Nanobody swaps against nucleoside 2-deoxyribosyltransferase

The target is nucleoside 2-deoxyribosyltransferase from Eubacteriales.

Target sequence: MFIDKNGVVRMPKAYLAGTEIFYPDSKETQKKYHALCEKYGFIGFYPEDEAPEDEYAEYVKKDDSLHEMEMQLFTHDLNHIKRTDIIIANLNDYRGNEPDSGTAVECGLAWGYGHRCFAFIDDARPMKERFKGVKKVREDGTVTDKDGAKLEDFDSPLNLMFCDFTIFEGNFEDALKGIRKIFNEELIAAGYQPFEVK

Starting nanobody, with both chains numbered sequentially as shown: QVQLVESGGGLVQAGGSLRLSCAASGSTISDKVMGWYRQAPGKQRELVAAITSYDGTLYADSVKGRFTLSRDNAKNTVYLQMNSLKPEDTAVYYCNVESWIDYWGQGTQVTVSS

Structures and outcomes alike are computed, not measured: each change in binding reflects how a structure prediction model scores that variant's interface.

1. The first mutant carries D55G, in CDR2 of the binder. The interaction made by the D55G variant is predicted to gain strength over the running best, here the starting design, and the swap is carried forward. D55 only grazes the target's K198, near the end of its chain, and G55 makes no steady contact at all. Opposite charges might have been expected to help here, so the loss of D55 does not explain the gain. Elsewhere, the binder's I101 in CDR3 now packs against the target's P52, which may contribute.

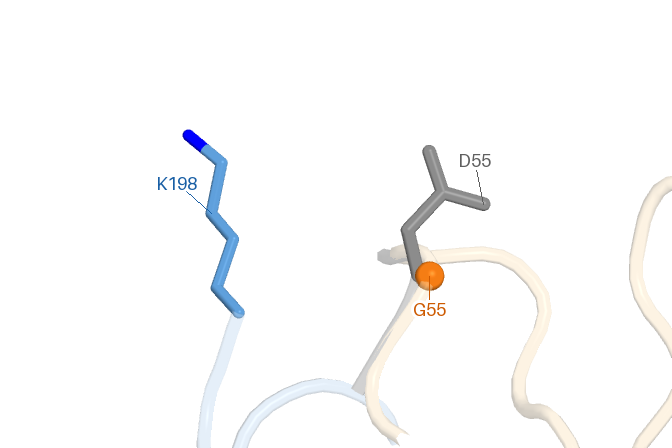
Close-up of D55G, with the old side chain in gray, the new one in orange and the target's K198 in blue. The close-ups each come from a single predicted structure, whose polar contacts are dashed; some don't hold up in repeat predictions, and the text doesn't count them.

2. The next mutant tests the neighboring CDR2 position with G56N. Following G56N, this binder is expected to bind the target much less tightly, and the running best stays as it was. G56 lies lightly against the target's F195, E196 and K198. With N56, the model no longer settles on a reliable placement, so there are no new contacts to read. A plausible reason is size: glycine has no side chain, and asparagine puts bulk where the binder's loop runs close to the target.

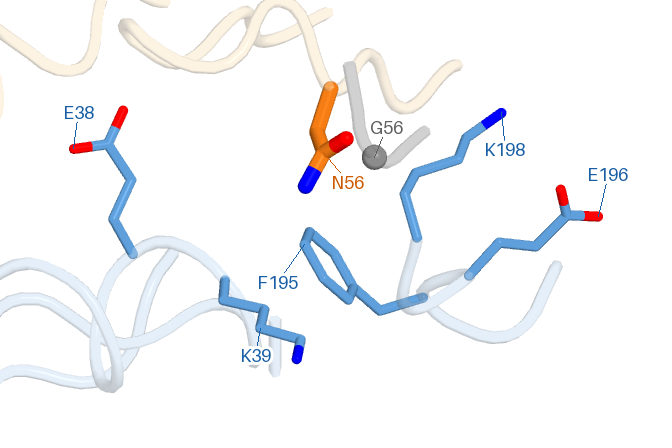
Close-up of G56N, with the target's E38, K39, F195, E196 and K198.

3. This mutant makes a small swap in CDR2, Y54F. The annotation for Y54F reads: probably a worse binder, by prediction, so Y54 is kept. Y54 lies over the target's helix residues E38 and K39, and F54 covers the same two. The swap keeps the aromatic ring and removes only its hydroxyl group. Since the listed contacts are unchanged, they do not explain the drop.

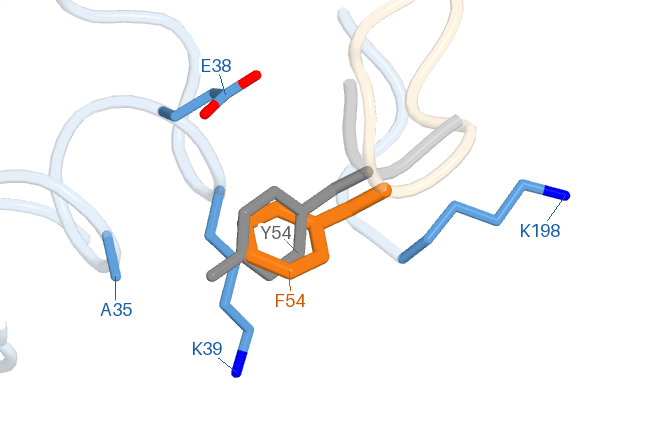
Close-up of Y54F, with the target's A35, E38, K39 and K198.

4. Here the swap is W100L, in the middle of CDR3. In the W100L variant, the predicted interaction with the target is weakened, and the running best is retained. W100 packs against the target's F45, D49, E50, A51, P52 and H80, whereas L100 reaches only F45, H80 and R83. The whole pose also shifts. New contacts form, with the binder's V33 against E38, L58 against M11 and E98 against I43. In exchange, the framework loses Y37's hydrogen bond to the backbone of V9, along with L47's packing on V9 and its backbone hydrogen bond to Y192. The loss of these framework contacts probably accounts for part of the drop.

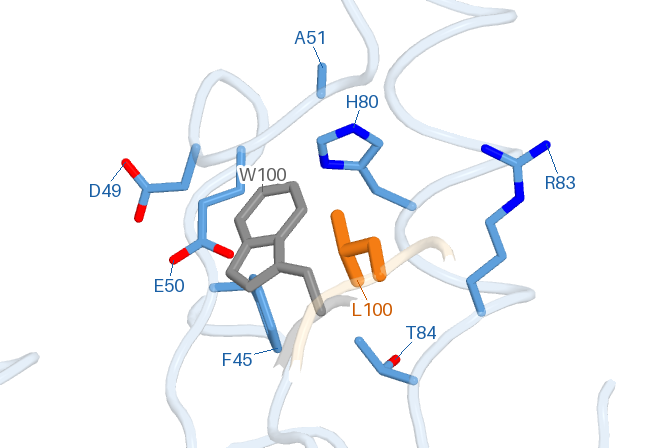
Close-up of W100L, with the target's F45, D49, E50, A51, H80, R83 and T84.

5. The next mutant reverses a charge in CDR3 with E98K. The interaction made by the E98K variant is predicted to lose a great deal of strength against the running best, which is unchanged. E98 packs against the target's R10 and M11, and its side chain hydrogen-bonds to the backbone of M11. K98 leaves the model without a trustworthy pose. The likely reason is charge: lysine brings a second positive group to a spot where the target already presents R10.

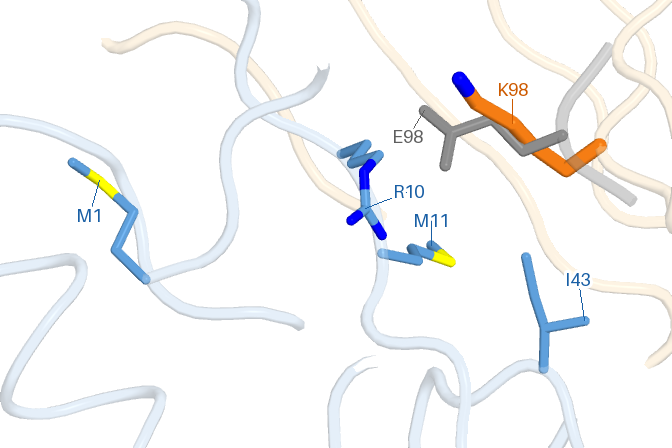
Close-up of E98K, with the target's M1, R10, M11 and I43.

6. This mutant combines two CDR2 swaps, Y54M and G56H. Following Y54M and G56H, this binder is predicted to bind the target much less tightly, and neither swap is kept. Y54 packs on the target's E38 and K39, while G56 only touches F195, E196 and K198. In the double mutant, neither new side chain is placed with confidence. The two effects cannot be separated, although the histidine, like N56 before it, adds bulk at a glycine position.

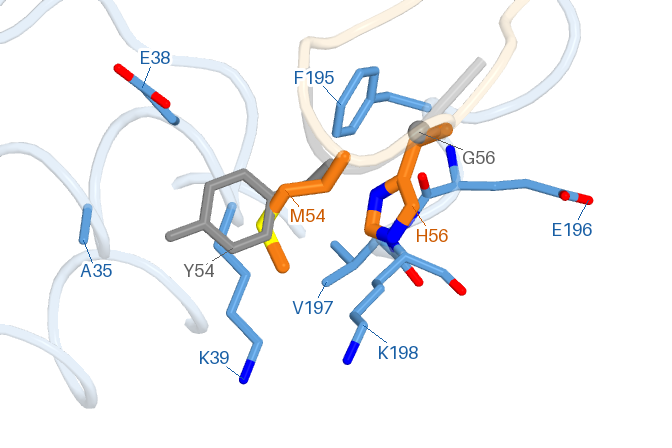
Close-up of Y54M and G56H laid onto the earlier design's pose, with the target's A35, E38, K39, F195, E196, V197 and K198.

7. The swap here is Y59W, at the end of CDR2. The annotation for Y59W reads: probably a better binder, by prediction, and W59 joins the running best. Y59 pairs with the target's Q193 backbone to backbone, a bond that does not rely on its side chain. W59 keeps that pairing and also packs its side chain against Q193. The larger aromatic surface is a reasonable explanation for the gain, since it adds contact without giving any up.

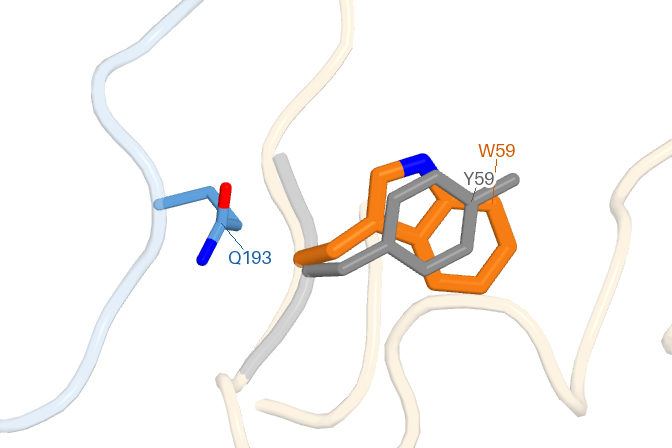
Close-up of Y59W, with the target's Q193.

8. This mutant places a polar ring in CDR2 with L58H. In the L58H variant, the interaction with the target is predicted to be severely weakened, and L58 stays. L58 sits among the target's M1, L187, Y192 and F195, a largely hydrophobic group. With H58, the model cannot commit to a pose. Histidine is more polar than leucine, and probably suits these greasy neighbors poorly.

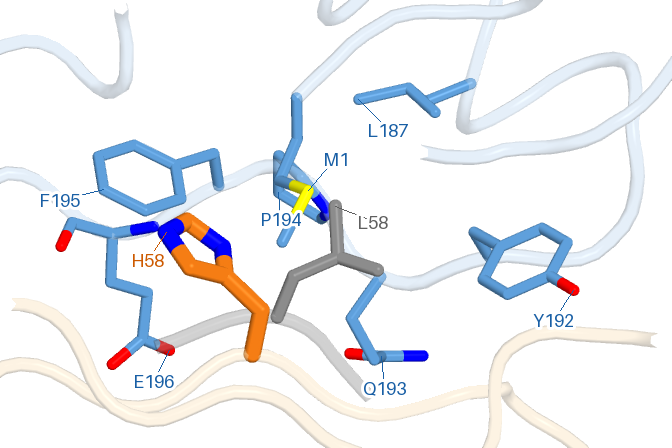
Close-up of L58H laid onto the earlier design's pose, with the target's M1, L187, Y192, Q193, P194, F195 and E196.

9. The same position is tried again with L58R. The interaction made by the L58R variant is predicted to lose much of its strength against the running best, which does not change. The starting contacts are those just described, with M1, L187, Y192 and F195 of the target around the leucine. R58 again yields no dependable placement. Arginine is long and charged, and burying that charge among hydrophobic side chains is probably costly.

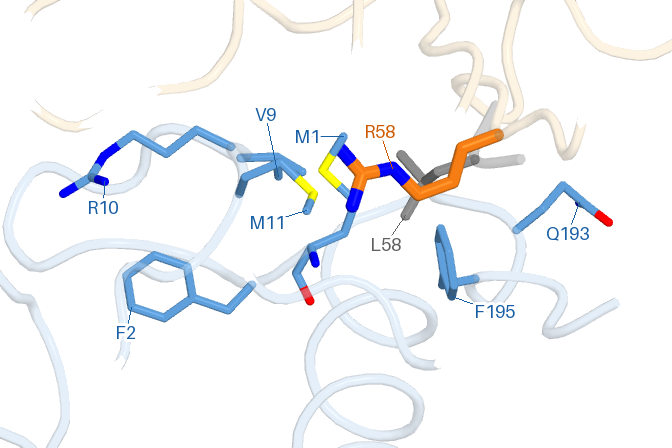
Close-up of L58R laid onto the earlier design's pose, with the target's M1, F2, V9, R10, M11, Q193 and F195.

10. The next mutant returns to CDR3 with E98Q. Following E98Q, this binder is expected to bind the target more tightly, and Q98 is carried forward. E98 packs on the target's R10 and M11 and hydrogen-bonds to the backbone of M11. Q98 does exactly the same. Glutamine is close to glutamate in size and stays polar, but it is neutral. That explains how the contacts survive, not why the prediction improves, especially as a negative charge beside R10 might have seemed useful.

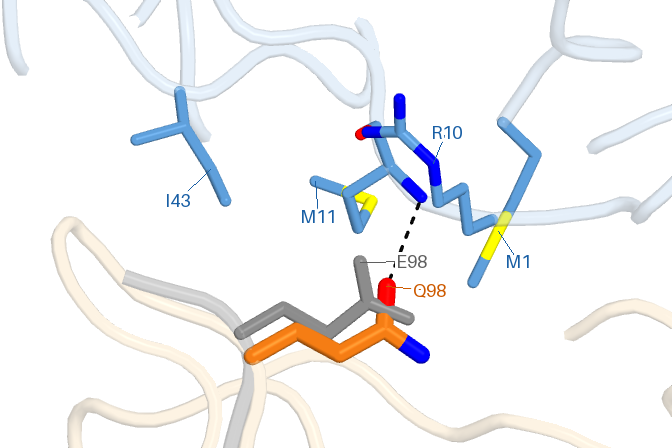
Close-up of E98Q, with the target's M1, R10, M11 and I43.

11. Position 58 in CDR2 now receives an aromatic residue, L58Y. The annotation for L58Y reads: probably a far worse binder, by prediction, so leucine remains. L58 packs on the target's M1, L187, Y192 and F195. Y58 still meets M1 but otherwise turns to V9 and Q193. The framework suffers too: the binder's Y37 loses its hydrogen bond to the backbone of V9, and Q44 loses both its hydrogen bond to the backbone of N6 and its packing on V8. Tyrosine is probably too large to fill leucine's place without disturbing its surroundings.

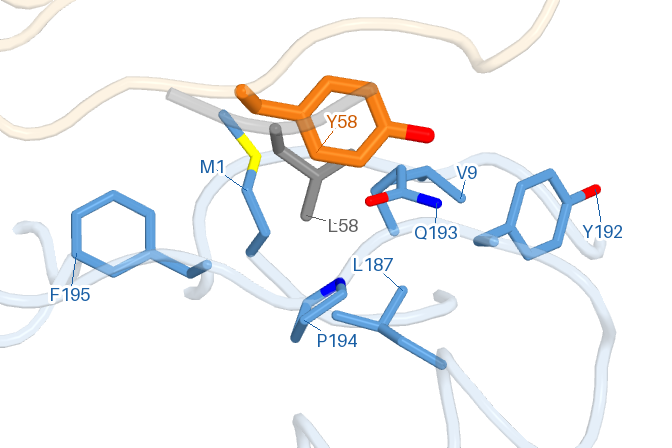
Close-up of L58Y, with the target's M1, V9, L187, Y192, Q193, P194 and F195.

12. This mutant carries Y54L in CDR2. In the Y54L variant, the interaction with the target is predicted to be preserved, at about the level of the running best, and the swap is not adopted. Y54 packs on the target's E38 and K39, and so does L54. Leucine can evidently stand in for the aromatic ring in the model. It also lacks the tyrosine's hydroxyl, so losing that group cannot by itself account for the poorer result with F54.

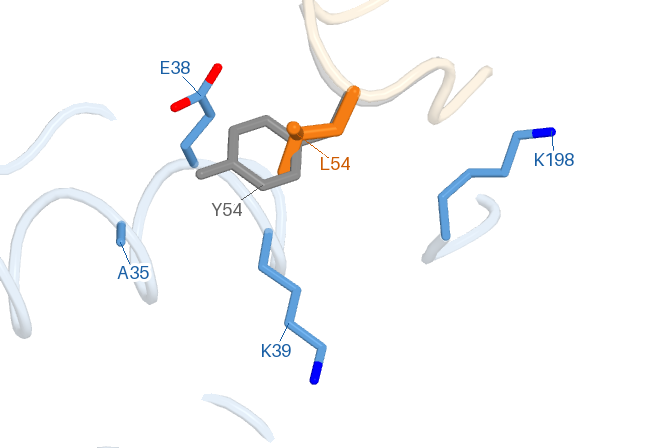
Close-up of Y54L, with the target's A35, E38, K39 and K198.

13. The swap here is S99V, in CDR3. The interaction made by the S99V variant is predicted to lose strength against the running best, and serine is kept. S99 has only light contact with the target's strand residues K13 and I43, and V99 has the same. Valine is bulkier and less polar than serine, but the unchanged contacts do not show why this should hurt.

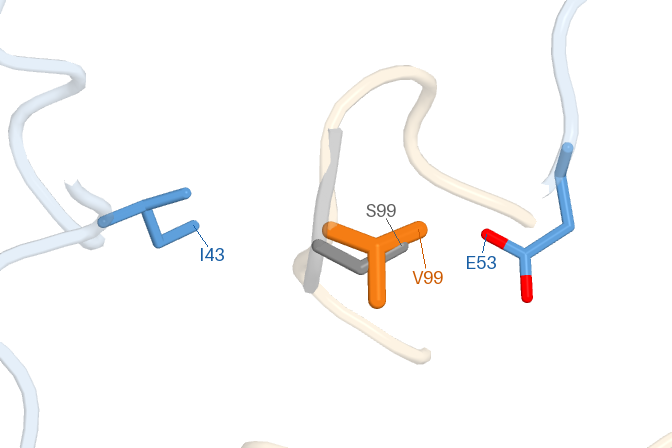
Close-up of S99V, with the target's I43 and E53.

14. Position 98 in CDR3 is tested once more, with Q98R. Following Q98R, this binder is predicted to bind the target much less tightly, and Q98 remains. Q98 packs on the target's R10 and M11 and hydrogen-bonds to the backbone of M11. R98 gives up that bond and packs on R10, M11 and I43, with its positive charge close to that of R10. Gains elsewhere do not compensate: V33 packs on I43, T52 packs on M11, and S99 makes a backbone hydrogen bond to K13. Repulsion between like charges is the likely reason, as it is for K98.

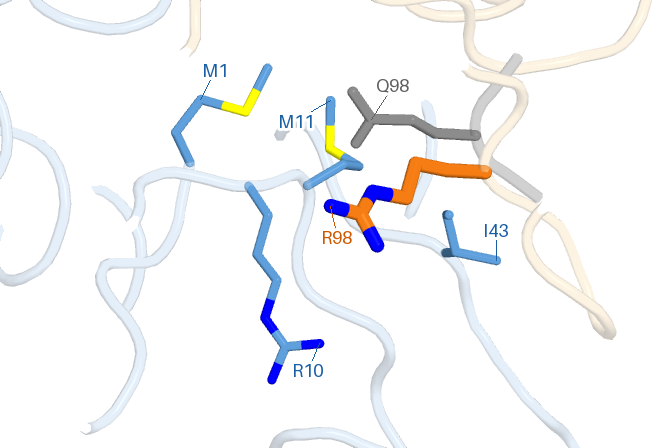
Close-up of Q98R, with the target's M1, R10, M11 and I43.

15. This mutant pairs A50L in CDR2 with S99L in CDR3. The annotation for A50L and S99L reads: probably a neutral change, by prediction, and the running best stands. A50 just meets the target's M1, while L50 packs on both M1 and M11. L99, like S99, has only slight contact with K13 and I43. The extra hydrophobic contact at position 50 brings no overall gain, and the pair does not reveal whether one swap offsets the other.

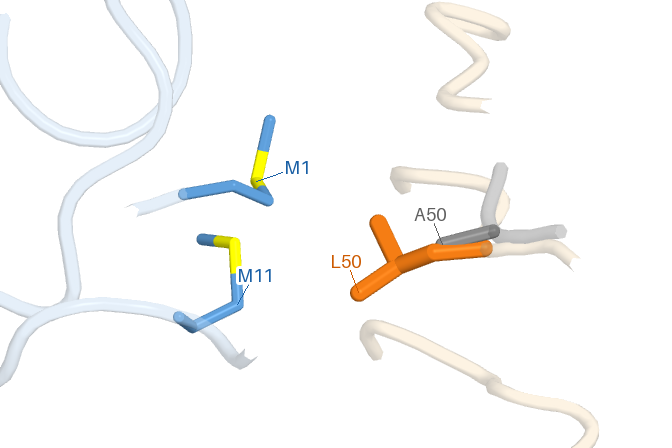
Close-up of A50L, with the target's M1 and M11.

16. The next mutant joins Y54P in CDR2 to W100G in CDR3. In the Y54P and W100G variant, the interaction with the target is predicted to be strengthened, and both swaps enter the running best. P54 keeps the packing on the target's E38 but leaves K39. W100 packs on F45, D49, E50, A51, P52 and H80, with backbone hydrogen bonds to K13 and R83; G100 retains only the bond to K13. The binder's D102 also loses its salt bridge with K13, and Q44 its packing on V8. Against this, T57 gains a hydrogen bond to E196, and I101 packs on D54. These gains may help, but the contacts do not clearly explain the improvement, and neither swap can be credited alone.

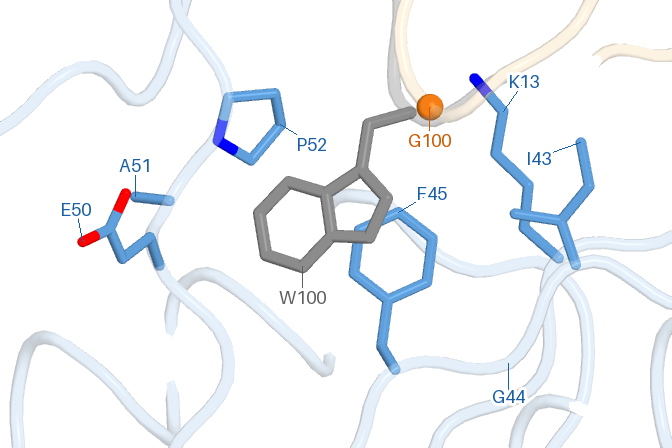
Close-up of W100G, with the target's K13, I43, G44, F45, E50, A51 and P52.

The overall best is this last mutant, predicted to be a far better binder than the starting design. It carries Y54P, D55G, Y59W, E98Q and W100G.

Final nanobody: QVQLVESGGGLVQAGGSLRLSCAASGSTISDKVMGWYRQAPGKQRELVAAITSPGGTLWADSVKGRFTLSRDNAKNTVYLQMNSLKPEDTAVYYCNVQSGIDYWGQGTQVTVSS

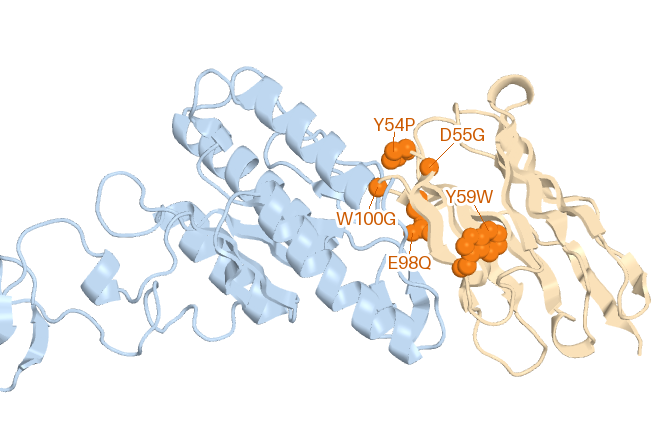
The whole final complex, with the target in pale blue, the binder in pale orange and the side chains that differ from the start as orange spheres.

What this target wants from a binder, as far as these predictions go, is a compact hydrophobic anchor surrounded by well-kept backbone contacts. The clearest case is position 58, where leucine sits among the target's M1, L187, Y192 and F195. Histidine, arginine and tyrosine all fare far worse there, so the predictions favor a side chain that is both greasy and modest in size.

Position 98 favors a neutral, polar side chain that can hydrogen-bond to the backbone of M11. Glutamine is preferred to glutamate, and the positive charges of lysine and arginine are best avoided beside R10. At position 59, tryptophan is favored over tyrosine, because it adds packing on Q193 while the backbone pairing persists.

Position 56 appears to need glycine: asparagine alone is strongly disfavored, and histidine fails in company with Y54M. Glycine is also favored at position 55, where the aspartate's light contact with K198 seems dispensable. Serine is the safer choice at position 99, since valine is disfavored and leucine was tried only alongside A50L.

Positions 54 and 100 call for more caution. Leucine matches tyrosine at 54 while phenylalanine does worse, and proline is favored only in combination with W100G. At 100, leucine is disfavored and glycine appears only in that same favorable pair, so broad packing by a large side chain is not clearly required.

Around these positions, the final model keeps a framework worth preserving: Y37 bonded to the backbone of V9, Q44 to that of N6, L47 against V9 and Y192, and D61 with G191, Y192 and Q193. Both W100L and L58Y disturb parts of it, and both are predicted to bind less well. A new contact is therefore best judged by what it costs elsewhere in the interface.